# Designing a minibinder for the DeSI-like protein At4g17486

The target is the PPPDE domain of the *Arabidopsis thaliana* DeSI-like protein At4g17486.

Target sequence: TPVYLNVYDLTPVNNYLYWFGIGIFHSGIEAHNLEYCYGAHEYPTSGVYEVEPRNCPGFIFRRSVLLGTTSMSRSDFRSYMEKLSRKYHGDTYHLIAKNCNHFTEEVCLQLTGKPIPGWINRLARVGSFCNCLLPESI

Starting binder: NIFEKLEKIIEKKLEKEVKKLKELVKKLKKAGGNKSERKKIIIEIIIVLRNILQLAEAQIRLIQKKYAGEIKHI

A model of the two together, with the target as the first chain:
């Protein structure tokens, strides 16, 4: 069964940022005609949610990337996602430290042994670098 | 509604920060070998990037609140 990474823009402004090597992206994992995403809320419960593939509400679909295949059935894949979701609570969401692209990257690494394309979460890495360079008082 | 108004405000602020980033990159290219001027410009760029990140996180959280009733957590 194919496993896709569905990548979304936060904003049309990404079209300008992308050519400078950065952008604000959201992503989800599609398998068995469902898409799994990680998002923020205020409670210490799962932040992982299901959407119709390529239709995550509020984001602008950009492209789909084939990551590989899985031998897991629909129910096994759901069970895998439920176990993984214990590490991805809605109240632990953080754009730099733990965002949707960290979630999709962990899935991609576990299923294929490879990271997601580097440009998707580059902004988080830039943010981490910027925090190291600025005084805490700023 | 309130979500749409706030989304527009954050989007407008993002556009401002991206425009500022573009101008700072132009300034950096024009600074040439002036190490003091380049360092100052690089610091301003880092601050703008941090502002963009803060606005991006705010927008993402706003979108996820807006659609909280339409999504199903596992």
């Amino acid at each position: 069964t194919p496993v896709y990474l569905n990548v979304y823009d936060l904003t049309p402004v990404n079209n300008y940022l992308y050519w400078f090597g950065i952008g604000i992206f959201h992503s989800g994992i599609e398998a068995h005609n469902l898409e799994y995403c990680y998002g923020a809320h205020e409670y210490p419960t799962s932040g992982v949610y299901e959407v119709e593939p390529r239709n995550c509400p509020g984001f602008i679909f950009r492209r789909s990337v084939l990551l590989g295949t899985t031998s897991m059935s629909r129910s096994d894949f759901r069970s895998y996602m439920e176990k993984l979701s214990r590490k991805y609570h809605g109240d632990t969401y953080h754009l730099i430290a733990k965002n949707c692209n960290h979630f999709t990257e962990e899935v991609c690494l576990q299923l294929t042994g490879k990271p997601i394309p580097g440009w998707i979460n580059r902004l988080a890495r830039v943010g981490s670098f910027c925090n190291c360079l600025l005084p805490e008082s700023i | 509604n309130i979500f749409e108004k706030l989304e527009k405000i954050i989007e407008k602020k993002l556009e401002k920060e991206v425009k500022k980033l573009k101008e700072l990159v132009k300034k950096l290219k024009k600074a040439g070998g002036n190490k003091s001027e380049r360092k100052k410009i690089i610091i301003e760029i880092i601050i703008v990037l941090r502002n963009i990140l803060q606005l991006a996180e705010a927008q993402i959280r706003l979108i996820q609140k807006k659609y909280a009733g339409e999504i199903k957590h596992i």

All structures and binding effects described here are inferred by computation, not observed experimentally.

## The binder's tail and helical face

What does p.Ile74Leu do at the binder's last residue?

Prediction: It is expected to be neutral, so the starting design remains the running best. Both isomers nestle against target Tyr36, Val48, Met81 and their neighbours. Both also form a backbone hydrogen bond with Val48, which suggests that side-chain branching matters little here.

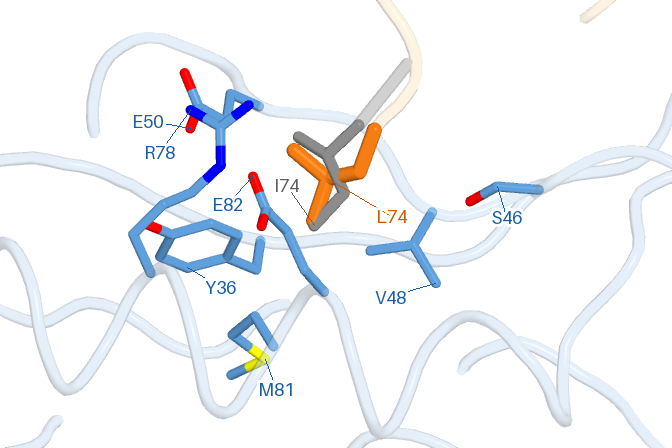
Binder p.Ile74Leu is shown with the old side chain gray, the new one orange, and target residues, including Tyr36, Val48 and Met81, blue. The close-ups each come from a single predicted structure, whose polar contacts are dashed; only those that persist from model to model count as bonds in the text.

How do p.Glu15Leu in helix 1 and p.Leu53Val in helix 2 fare together?

Prediction: The pair is predicted to stabilize the complex and becomes the running best. Binder position 15 trades target Val13 for Tyr16. Position 53 keeps target Leu123 and exchanges Leu95 for Ile96 and Gly127. Leucine may suit its nonpolar surroundings better than glutamate, but neither replacement is tested alone.

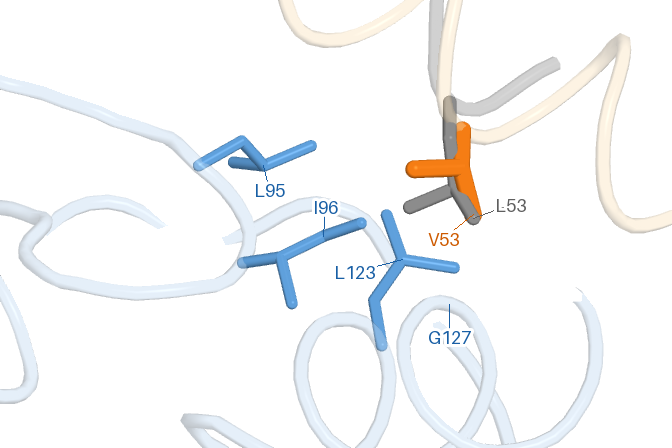
Binder p.Leu53Val appears beside target Leu95, Ile96, Leu123 and Gly127.

What follows from combining p.Ile46Met, p.Ile47Val and p.Arg50Gly in helix 2?

Prediction: This candidate is predicted to be deleterious and is dropped. Binder Met46 preserves the existing contacts, but Val47 only grazes target Leu134. Binder Gly50 loses arginine's contact with target Leu134 and its hydrogen bond to the Ile138 backbone. Thinner packing and glycine's poor helix propensity could both contribute.

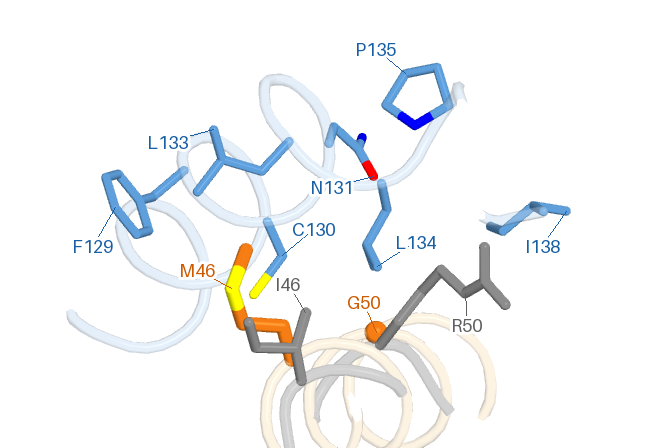
Binder p.Ile46Met and p.Arg50Gly appear with target Cys130, Leu133, Leu134 and Ile138.

What happens with p.Val18Ala, p.Ile60Met and p.Ile74Leu, spread across both helices and the tail?

Prediction: A slight benefit is predicted, and all three are carried forward. Binder Ala18 keeps target Leu17 but leaves Tyr16, while binder Leu74 retains isoleucine's partners. The flexible Met60 stays against target Leu10 and swaps Tyr93 for His26 and Phe59. Since p.Ile74Leu alone appears neutral, the gain plausibly comes from the other replacements.

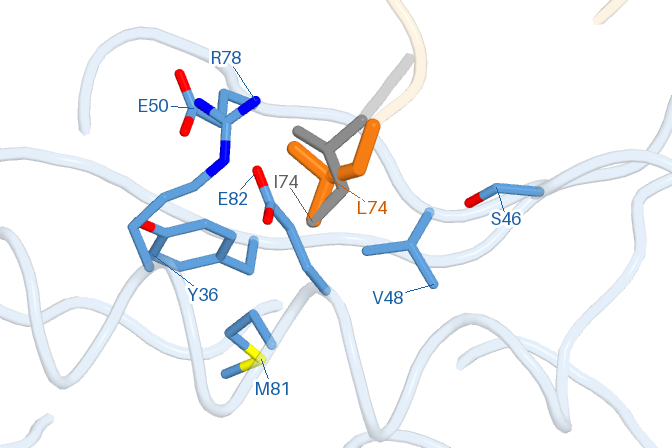
Target Tyr36, Val48 and Met81 are drawn around binder p.Ile74Leu.

Do p.Ile46Leu and p.Glu57Asp, both in helix 2, make a difference?

Prediction: Their computed effect is neutral, and neither is kept. Binder Leu46 adds target Phe129 to Cys130, Leu133 and Leu134 without evident reward. Binder Asp57, shorter but still acidic, continues to touch target Leu95.

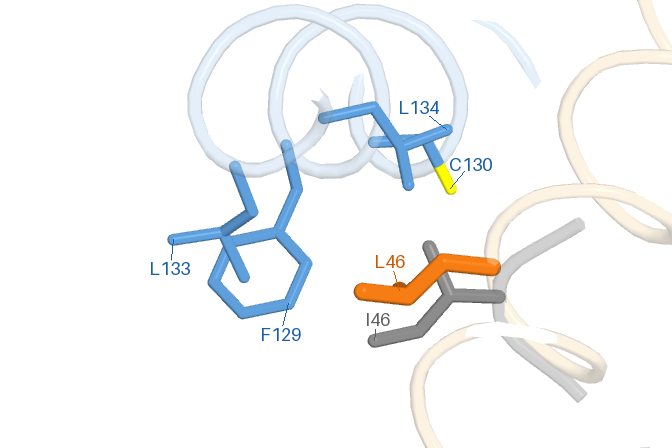
Binder p.Ile46Leu is shown with target Phe129, Cys130, Leu133 and Leu134.

What if p.Glu57Asp comes with p.Leu74Val instead?

Prediction: This pair is also predicted to be neutral, leaving the running best unchanged. Binder Asp57 again meets target Leu95. The smaller Val74 loses target Met81 but gains Tyr49 and a hydrogen bond from its backbone to Ser46. The tail's tip seems to tolerate several aliphatic shapes.

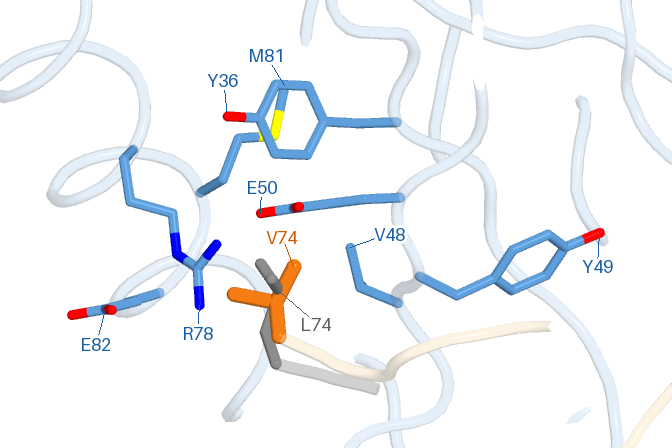
Binder p.Leu74Val sits among target Tyr36, Val48, Tyr49 and Met81.

## The central interface and its flanks

How does the complex respond to p.Ala56Trp in helix 2 with p.Lys72His in the tail?

Prediction: Destabilization is predicted, so both are discarded. Binder Ala56 touches only target Ile24, whereas tryptophan also reaches Leu95, Leu123 and Ala124. Binder position 72 makes little contact either way. Helix 1 contacts shift, and binder Glu11 loses its hydrogen bond to target Thr11. The large ring may disturb how the helices sit, though its effect is not isolated.

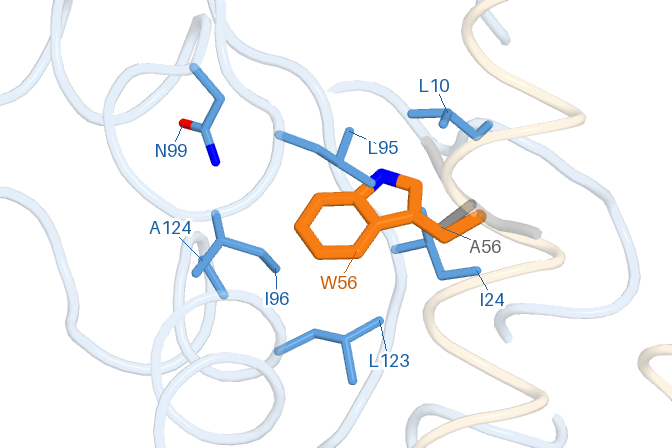
Binder p.Ala56Trp appears with target Ile24, Leu95, Leu123 and Ala124.

What comes of p.Glu11His and p.Gln64Met, one in each helix?

Prediction: The candidate is expected to be neutral and is set aside. Binder His11 exchanges the hydrogen bond to target Thr11 for contact with Pro12 and Val13. Binder Met64 gives up a hydrogen bond to the target Ala40 backbone and lies against Gly39, Ala40, Tyr49 and Phe59. New packing may simply offset the lost bonds.

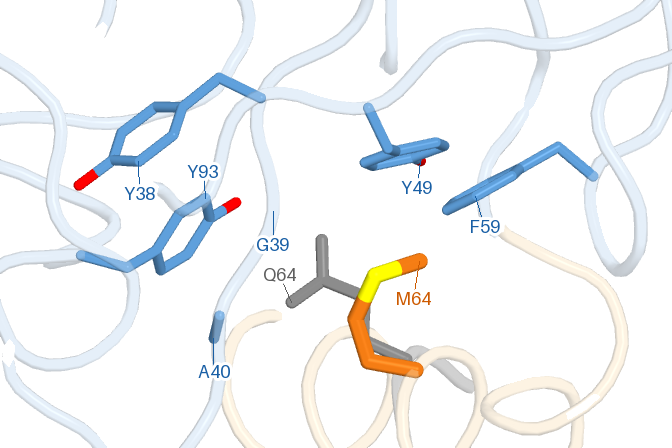
Target Gly39, Ala40, Tyr49 and Phe59 are drawn beside binder p.Gln64Met.

Where do p.Ile46Met and p.Leu49Phe, a helical turn apart, leave the design?

Prediction: They are predicted to stabilize the complex slightly and join the running best. Binder Met46 keeps target Cys130, Leu133 and Leu134, while binder Phe49 adds target Ile22 to Val126 and Cys130. The ring may cover this hydrophobic patch more fully, but the gain belongs to the pair.

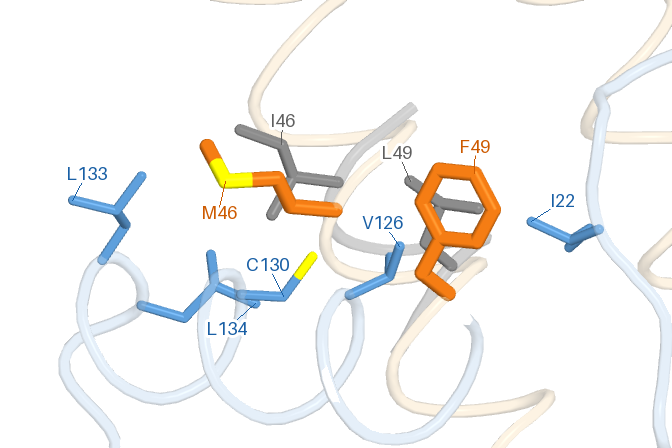
Binder p.Ile46Met and p.Leu49Phe appear with target Ile22, Val126, Cys130 and Leu134.

What is the effect of p.Glu57Phe in helix 2 with p.His73Val in the tail?

Prediction: The combination is predicted to be strongly deleterious and is rejected. Binder Phe57 gains target Ile96 and Ala124, but its ring cannot hydrogen-bond to the Leu95 backbone. Binder Val73 keeps only target Ser46, losing His41, Gly47 and Tyr49. Either replacement could be costly.

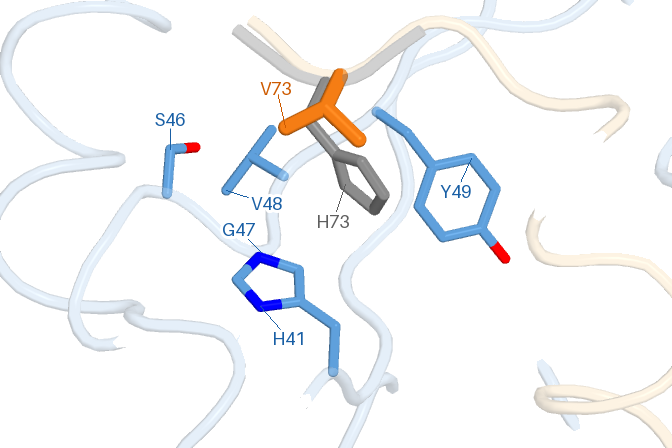
Binder p.His73Val is shown near target His41, Ser46, Gly47 and Tyr49.

How does a candidate carrying p.Val53Ala and p.Lys72Arg compare?

Prediction: It is predicted to destabilize the complex, so the running best stands. Binder Ala53 retains target Ile96 but no longer reaches Leu95 or Leu123. In the tail, Arg72 puts its positive charge near target Arg78. Lost hydrophobic packing and charge repulsion are both plausible causes.

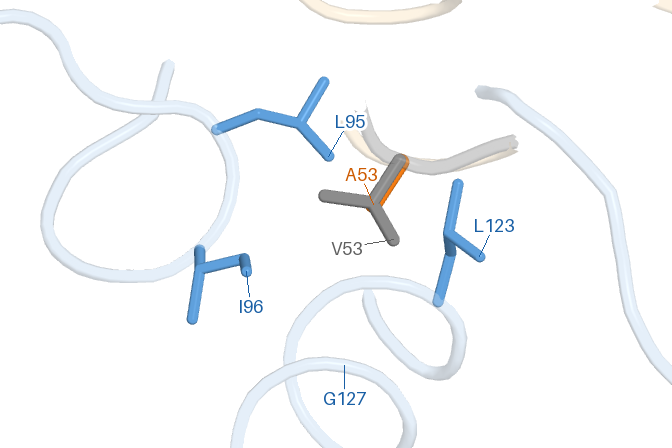
Target Leu95, Ile96 and Leu123 are drawn around binder p.Val53Ala.

## Polar side chains on the helices

What does p.Glu11Asn do in helix 1?

Prediction: A neutral effect is computed, and glutamate stays. Asparagine also hydrogen-bonds to target Thr11, suggesting that the binder needs no negative charge here.

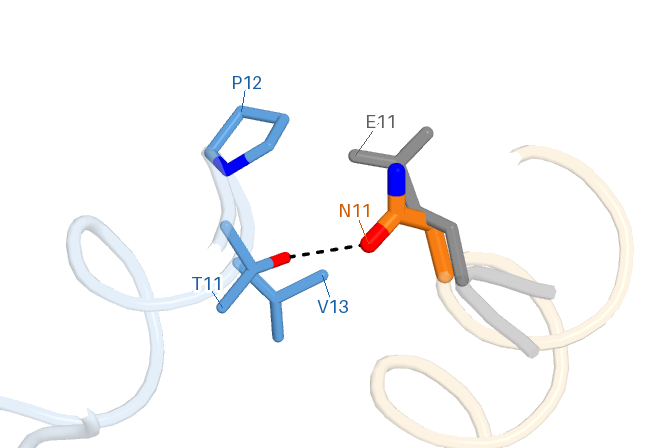
Binder p.Glu11Asn appears beside target Thr11, Pro12 and Val13.

How does p.Gln64Val fare late in helix 2?

Prediction: It is predicted to be slightly beneficial and is kept. In the running best, glutamine touches target Gly39 and Tyr49 and hydrogen-bonds to the latter, while valine hardly reaches either. Binder Lys72 gains a backbone hydrogen bond with target Glu50, but valine's own contacts do not explain the improvement.

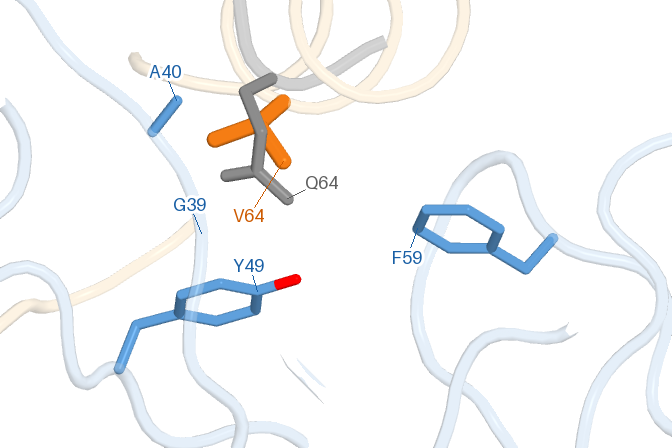
Binder p.Gln64Val is shown with target Gly39, Ala40, Tyr49 and Phe59.

What happens with p.Glu57Tyr alone?

Prediction: Strong destabilization is predicted, and glutamate is retained. Tyrosine swaps target His94 for Tyr93 and still touches Leu95, but loses the hydrogen bond to its backbone. That bond also disappears in candidates with no predicted penalty, so aromatic bulk or lost charge is the likelier cause. This fits the earlier candidates containing aspartate and phenylalanine here.

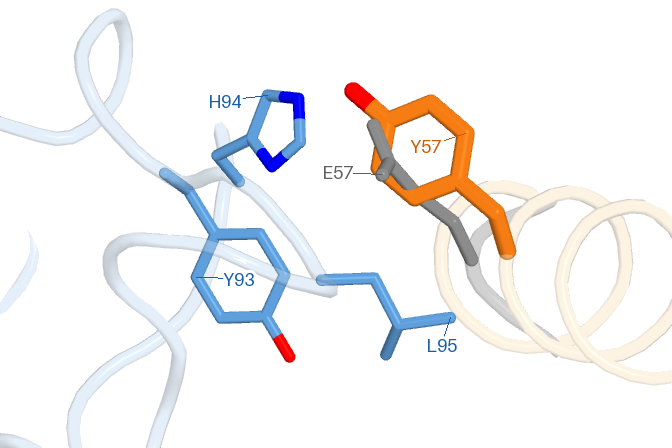
Binder p.Glu57Tyr appears with target Tyr93, His94 and Leu95.

## The whole interface

The overall best design is predicted to form a far more stable complex than the start. It carries p.Glu15Leu, p.Val18Ala, p.Ile46Met, p.Leu49Phe, p.Leu53Val, p.Ile60Met, p.Gln64Val and p.Ile74Leu.

Final binder: NIFEKLEKIIEKKLLKEAKKLKELVKKLKKAGGNKSERKKIIIEIMIVFRNIVQLAEAQMRLIVKKYAGEIKHL

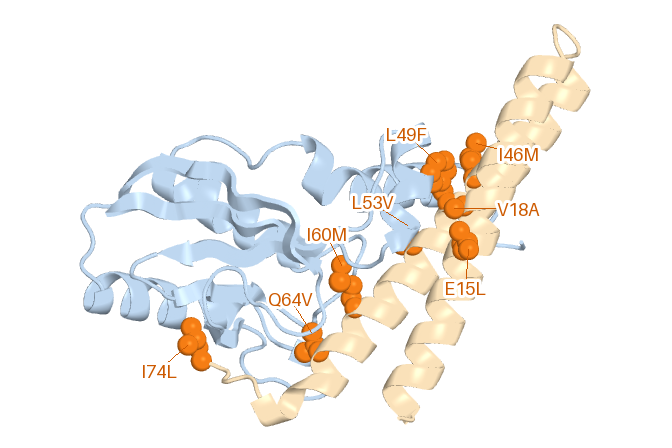
The final complex shows the target in pale blue, the binder in pale orange and the replaced side chains as orange spheres.

The predictions favor a largely hydrophobic binder face: Leu15 against target Tyr16, Met46 and Phe49 around target Cys130, Val53 against target Leu95, Ile96 and Leu123, and Met60 beside target Leu10 and Phe59. Most of this support comes from combined replacements.

They also favor an acidic binder residue at 57 beside target Leu95, Arg50 near target Leu134, and His73 against target His41 and Tyr49. Binder position 74 accepts isoleucine, leucine or valine, position 11 tolerates other polar residues, and position 64 slightly prefers valine.

The clearest thing to avoid is an aromatic ring at binder position 57. Candidates that strip down positions 47 and 50, shrink 53 or 73, enlarge 56 to tryptophan, or place arginine at 72 are also disfavored, although none of those changes is tested alone.